Redesigning a minibinder for a MarR family regulator

The target is a MarR family transcriptional regulator from Actinomycetes.

Target sequence: MTTSLPLWQLSCFGFAELAESVQRTHSALSQKVAAMRTAGWVQTVVGDDARTRKVMLTDQTRRVVDRLAAEWRAAEAAVADLEAGIPYPLSQVVTDIERALERQSFHDRIAEKLAEDPAWD

Starting minibinder: ESEKEAAMELTRLVAAREGSEKGKTLYRETRKAYENADSSSSSSSLSKVLRKIFRSFIDRALKIMNQ

The predicted pose of the binder on its target:
């Protein structure tokens, strides 16, 4: 797995996880790759083993990814600016709620409250 | 459409390479809210805000990809 890190970073998005999440349906992953290849976003190349396929970004896509990275950095800065204008950071609220729901689901929280209600049968 | 799927996958790559842990968490949760809008089961005010954030982000990513 670590031997794939250089290729992983050159082609890493959903596709590079194939080696780690091969347990998923191959047809669903192949369908996404096929659509992206037809649109010119990725290409397939033969790996070291003739039966091994790698998914790589095209040169067009590499230039677009650099612009998307700038957009991402701007989006994170915009979130920080937004959070500076409110008393509770959105990212922290989302994180805290997510952790609380992992400890006890909302479904179970409702059931617990209903069990306390003498009118509920 | 296939362009929106491509934008989501390329944005996922960018998030993995550029994102802070806070940014990755927010991306994941806003994406969930956006994707779950089709199920019609999500109606909370927080879910609506998260969907708007993701919608704005993905719309801008699509414009970059179409230049």
């Amino acid at each position: 797995m670590t031997t794939s890190l250089p290729l992983w970073q050159l082609s890493c998005f959903g596709f590079a996880e194939l080696a780690e999440s091969v347990q998923r349906t191959h047809s669903a992953l192949s369908q996404k790759v096929a659509a992206m290849r037809t649109a010119g976003w990725v290409q397939t190349v033969v790996g070291d083993d003739a039966r091994t396929r790698k998914v790589m970004l095209t040169d067009q896509t590499r230039r677009v990814v650099d612009r998307l990275a700038a957009e991402w950095r701007a989006a994170e800065a915009a979130v920080a600016d937004l959070e500076a204008g409110i008393p509770y950071p959105l990212s922290q609220v989302v994180t805290d709620i997510e952790r609380a729901l992992e400890r006890q689901s909302f479904h179970d929280r409702i059931a617990e409250k209903l069990a306390e209600d003498p009118a509920w049968d | 459409e296939s362009e929106k799927e491509a934008a989501m996958e390329l944005t996922r790559l960018v998030a993995a390479r550029e994102g802070s842990e806070k940014g990755k968490t927010l991306y994941r949760e806003t994406r969930k809210a956006y994707e779950n809008a089709d199920s019609s089961s999500s109606s909370s005010s927080l879910s609506k805000v998260l969907r708007k954030i993701f919608r704005s982000f993905i719309d801008r990513a699509l414009k970059i990809m179409n230049q």

The structures and binding outcomes described here all came from computer prediction, not from measurement.

The first variant carried E9Q, in the binder's first helix, where Glu9 rested against the target's Met36. It ranked about level with the starting design and was not kept. Glutamine held the same contact, suggesting that the charge mattered little at this stage.

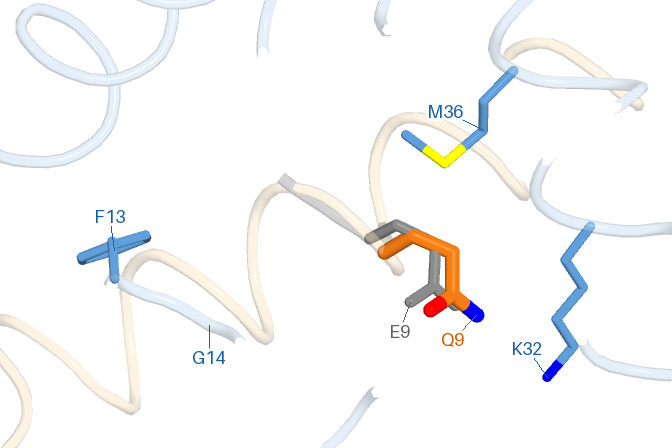
E9Q, with the old side chain in gray, the new one in orange, and target residues including Lys32 and Met36 in blue. Dashes in these pictures mark polar contacts in a single prediction; only those that persist from model to model count as bonds in the text.

E9S put a much shorter side chain against the same target methionine. The swap was predicted to be harmless but no improvement, so the starting design stayed. Serine still reached Met36, and binder Leu26 picked up the target's Ser91. Length seemed unimportant at position 9 in this background.

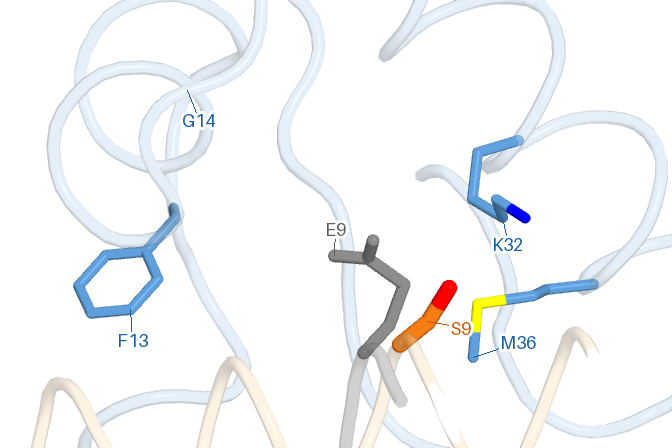
E9S with the target's Lys32 and Met36.

E5D and L10K came together in the first helix. Binder Glu5 only grazed the target's Lys32, while Leu10 nestled among target residues Met36, Trp41, Thr61 and Leu68. The variant ranked far worse, with no reliable bound arrangement. Burying a charge among mostly oily side chains is costly, making Lys10 the likelier culprit.

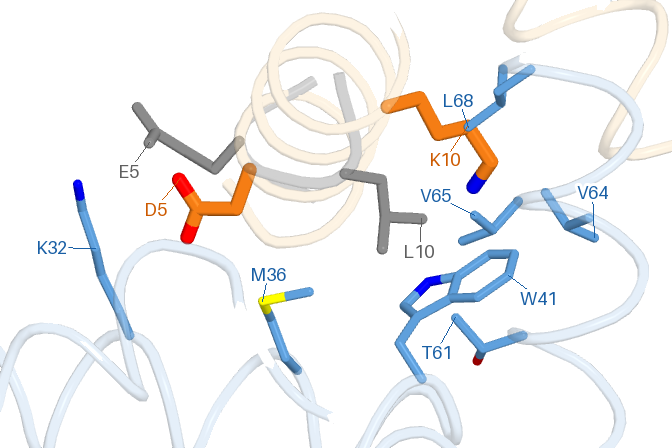
L10K and E5D overlaid on the earlier pose, with target residues including Lys32, Met36, Trp41 and Leu68.

L10D changed that same leucine, joined by Y27F and R28A in the second helix. There, Tyr27 lay against the target's Trp72 and Arg28 formed a salt bridge with its Glu98. The trio was expected to reduce affinity sharply, and the binder could not be placed with confidence. Aspartate probably suited the oily pocket poorly, though the other swaps may have contributed.

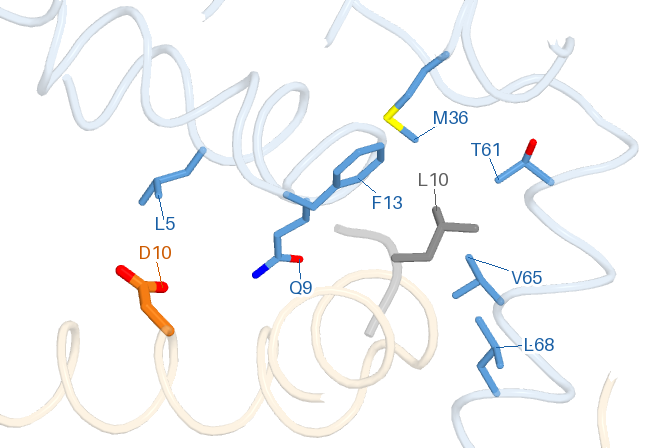
L10D overlaid on the earlier pose, with target residues including Met36, Thr61 and Leu68.

Next came E1M and A6Q. Glu1, at the binder's tip, had no lasting target contact, and Ala6 touched the target's Trp41. This variant ranked higher and became the best design so far. Met1 settled against target residues Lys32, Ala35 and Met36, while Gln6 reached Met36 and hydrogen bonded to Trp41. Although binder Leu10 lost the target's Thr61, the pair plausibly helped by covering more of this largely nonpolar patch.

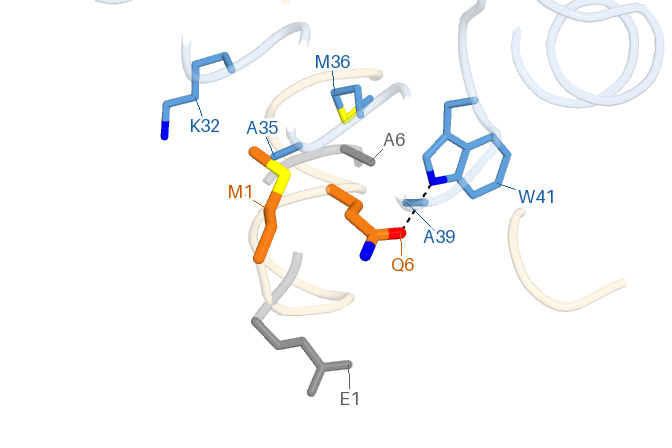
A6Q and E1M with the target's Lys32, Ala35, Met36, Ala39 and Trp41.

M1E and Q6A reversed those swaps, alongside T25V at a second-helix threonine that skimmed the target's Thr95 and Glu98. The result ranked lower, so Met1 and Gln6 stayed. The tip's packing and the hydrogen bond to target Trp41 disappeared, as did binder Glu18's contacts, while Val25 remained peripheral. Despite some gains elsewhere, this supported the value of Met1 and Gln6 as a pair.

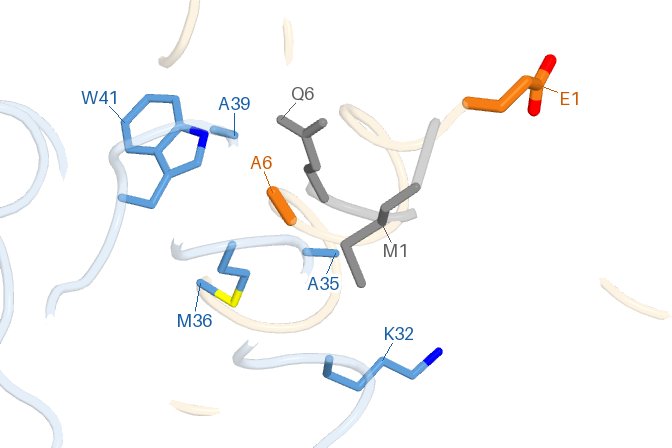
Q6A and M1E with the target's Lys32, Ala35, Met36, Ala39 and Trp41.

A15M enlarged a first-helix alanine lying against the target's Trp72, and Q67E altered the binder's end residue, which hydrogen bonded to the target's Arg67. Together they were predicted to be harmful. Glu67 made a salt bridge with that arginine and Met15 touched Trp72, but binder Thr11 and Val14 lost their hold on the tryptophan. The bulkier methionine may have crowded its neighbors away.

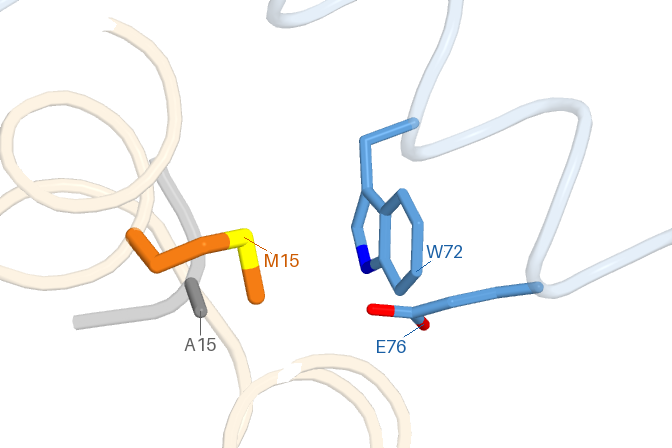
A15M with the target's Trp72 and Glu76.

R12L replaced a first-helix arginine pressed against the target's Arg24, positive charge beside positive charge. This single swap was expected to enhance affinity greatly and was carried forward. Leu12 packed against the target's Val22, and binder Leu13 and Ala16 gained target Leu18 and Phe13, respectively. Trading repulsion for a hydrophobic contact probably let the helix sit more snugly.

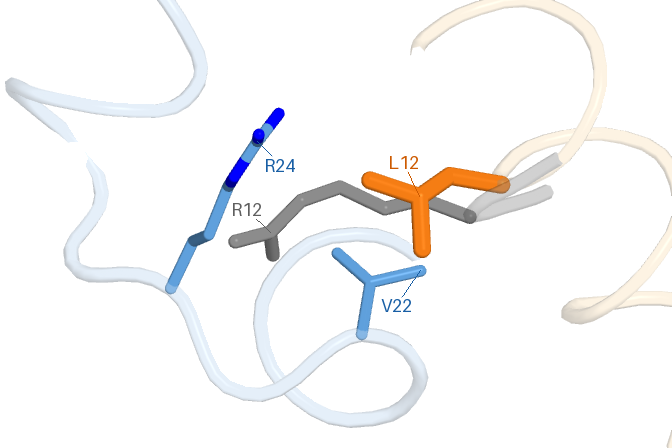
R12L with the target's Val22 and Arg24.

Another variant combined Q6F, A16N and R28H. Binder Gln6 had hydrogen bonded to target Trp41, Ala16 had touched Phe13, and Arg28 had engaged Gln23 and Glu98. It ranked far below the best design so far. Phe6 packed without the hydrogen bond, Asn16 shifted to target Ser21, His28 had no stable partner, and binder Leu12 lost target Val22. Any of these changes could have contributed.

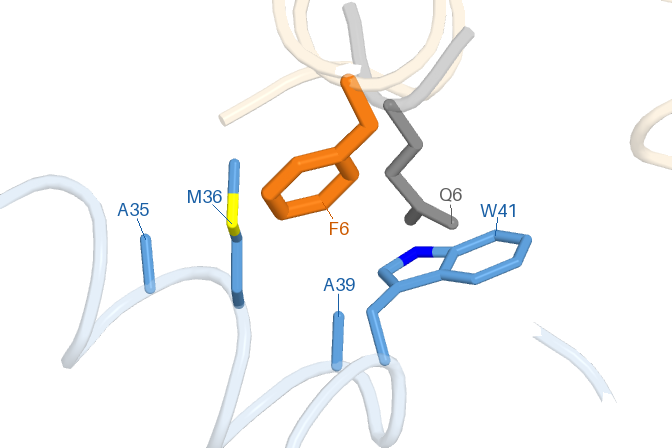
Q6F with the target's Ala35, Met36, Ala39 and Trp41.

M1I, K24L and R28L were tried together. Binder Met1 lay on target Ala35 and Met36, second-helix Lys24 hydrogen bonded to Ser21, and Arg28 reached Gln23 and Glu98. Predicted affinity fell steeply, and no dependable complex emerged. Leucine cannot make those polar side-chain bonds, which offered one possible explanation.

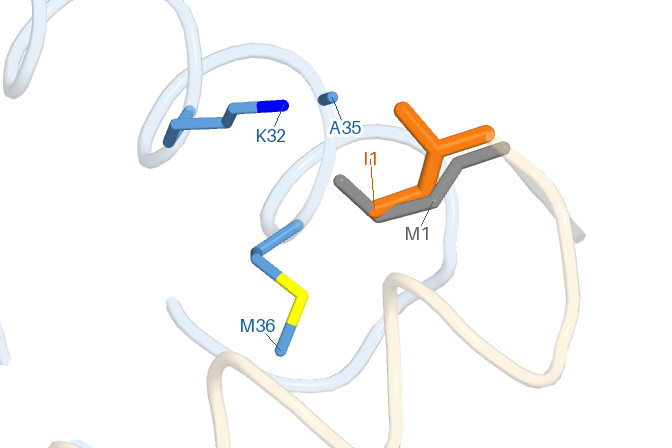
M1I with the target's Lys32, Ala35 and Met36.

L13Q, K24E and Q67I touched binder residues across the chain: Leu13 packed against target Phe13 and Leu18, Lys24 bonded to Ser21, and Gln67 bonded to Arg67. This combination ranked much worse, leaving the binder's placement uncertain. It made a hydrophobic contact polar, reversed a charge and removed a hydrogen-bonding group, so the blame could not be divided.

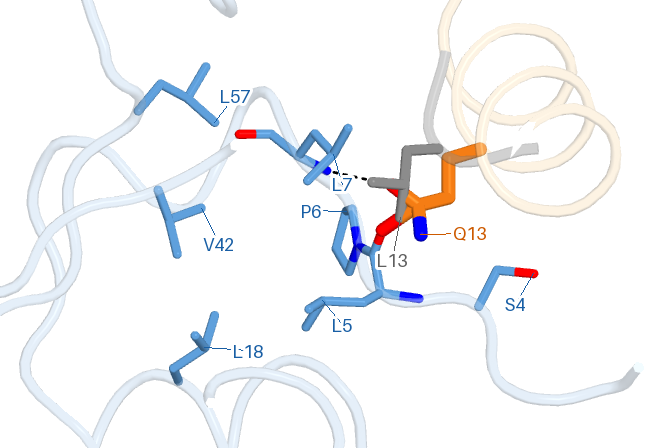
L13Q with target residues including Leu7, Leu18, Val42 and Leu57.

Y27F, now on its own, removed the hydroxyl from the binder tyrosine lying against the target's Trp72. Small as it was, the swap was predicted to be very harmful. Phe27 still packed on the tryptophan, so the contacts did not explain the drop.

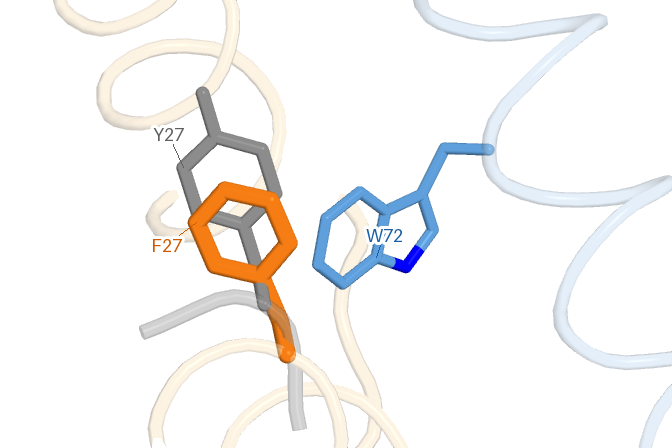
Y27F with the target's Trp72.

A15S, E18Q and A61M followed. Binder Ala15 touched target Trp72, Glu18 lay on Ala69 and formed a salt bridge with Arg73, and third-helix Ala61 scarcely reached Leu68. The variant ranked better, and all three swaps joined the best design so far. Ser15 kept Trp72, Gln18 added that ring while hydrogen bonding to Arg73, and Met61 packed against target Leu68 and Glu71. Binder Arg17 also gained a salt bridge with target Glu17. Fuller packing along this target helix may explain the gain, though no swap was tested alone.

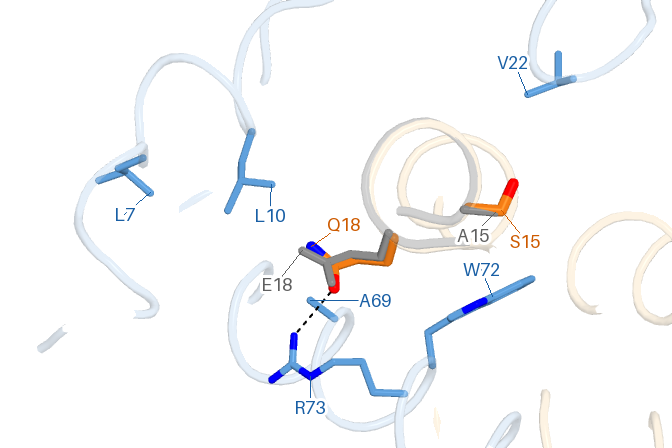
E18Q and A15S with target residues including Ala69, Trp72 and Arg73.

E9Q returned, paired with L26F. By now binder Glu9 formed a salt bridge with target Arg24 and packed against Lys32 and Met36, while second-helix Leu26 sat against target Val79 and Leu90. The pair ranked far lower, with no trustworthy pose. Phenylalanine may have fitted poorly, but E9Q's earlier neutrality did not clear it, because Glu9 now had a salt bridge to lose.

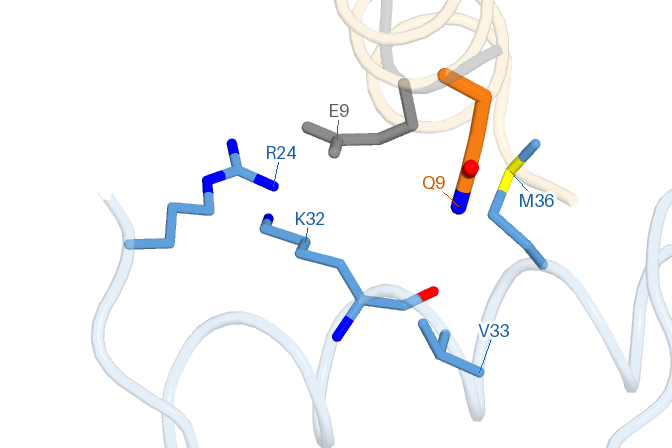
E9Q overlaid on the earlier pose, with the target's Arg24, Lys32, Val33 and Met36.

L26E changed only the leucine facing the target's Val79 and Leu90. It was expected to reduce affinity severely, and the binder found no convincing position. Glutamate would bring a charge onto a hydrophobic patch, close to the target's similarly negative Glu83.

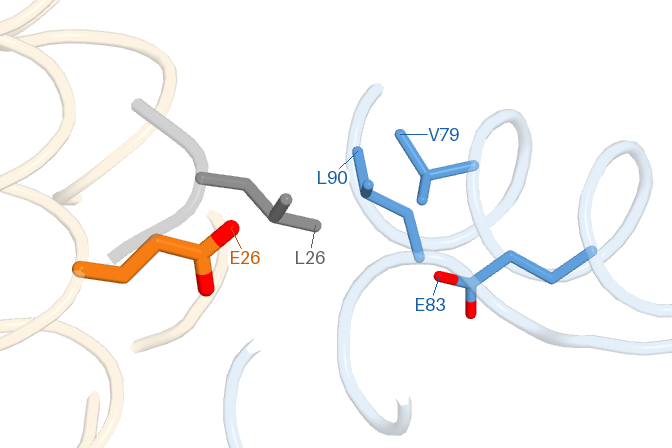
L26E overlaid on the earlier pose, with the target's Val79, Glu83 and Leu90.

L26I changed that leucine more conservatively, together with L50Y at a third-helix leucine that just brushed the target's Leu90. The variant ranked much lower and gave no reliable complex. Position 26 might need leucine's particular shape, or the larger Tyr50 might have disrupted nearby packing.

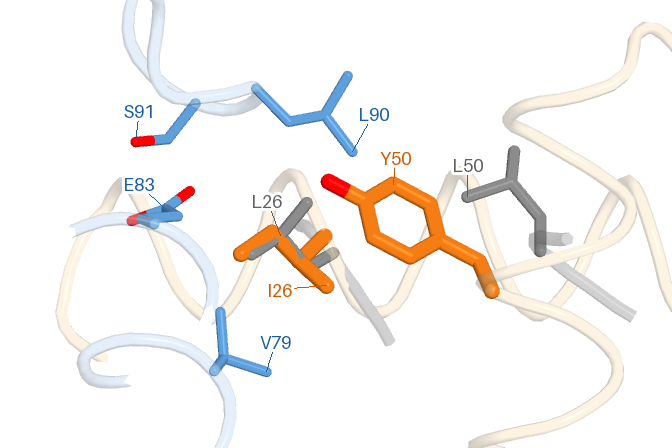
L50Y and L26I overlaid on the earlier pose, with the target's Val79, Glu83, Leu90 and Ser91.

L50R tested that position alone, where Leu50 had only a glancing contact with target Leu90. The prediction was for a strongly harmful swap, with the pose left in doubt. So light a contact hardly explained this. Leu50 may instead support the binder's own fold, which would also fit the tyrosine result.

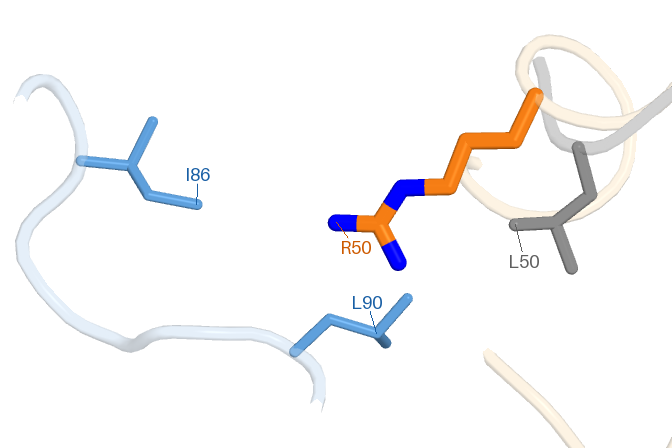
L50R overlaid on the earlier pose, with the target's Ile86 and Leu90.

L10F placed an aromatic ring where binder Leu10 fitted among target Met36, Trp41, Thr61 and Leu68. It ranked far worse, without a credible bound structure. Taken with the lysine and aspartate variants, this suggested that the pocket selects for size and shape as well as hydrophobicity.

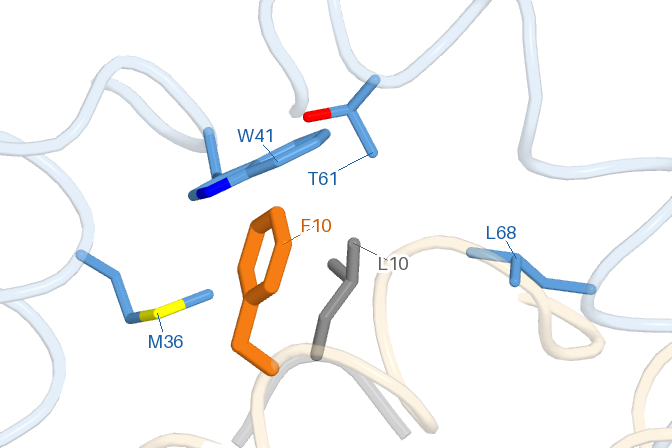
L10F overlaid on the earlier pose, with the target's Met36, Trp41, Thr61 and Leu68.

The best design overall carried E1M, A6Q, R12L, A15S, E18Q and A61M. It ranked far higher than the start, and its interface was predicted with confidence.

Final minibinder: MSEKEQAMELTLLVSARQGSEKGKTLYRETRKAYENADSSSSSSSLSKVLRKIFRSFIDRMLKIMNQ

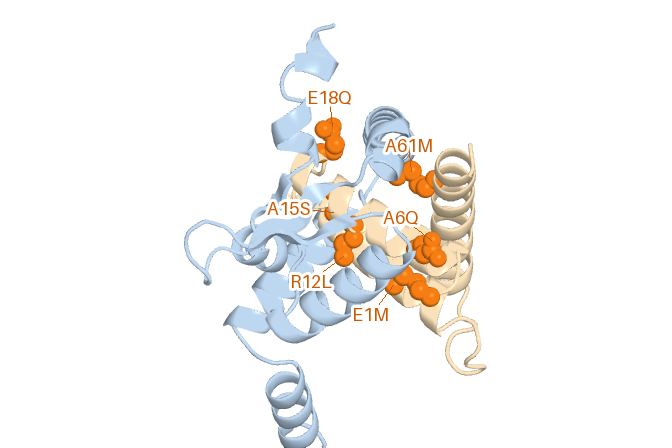
The final complex, with the target in pale blue, the binder in pale orange, and side chains that differ from the start as orange spheres.

Against this target, the predictions favor well-fitted leucines at binder position 10, in the pocket by target Met36 and Trp41, at 12, against Val22, and at 26, against Val79 and Leu90. They also favor keeping binder Leu50 and the whole of Tyr27, including its hydroxyl. Met1 and Gln6 were favored together for covering the target patch around Trp41. So were Ser15, Gln18 and Met61, which lined the target helix from Leu68 to Arg73 alongside binder Phe57 and Ile64.

The predictions argue against a positive charge at binder position 12 beside target Arg24, charged residues at 10, 26 or 50, and an aromatic ring at 10. With less certainty, because those swaps came in groups, they also favor a small side chain at 15, a hydrophobic one at 13, and the existing polar contacts of binder Glu9, Lys24 and Arg28.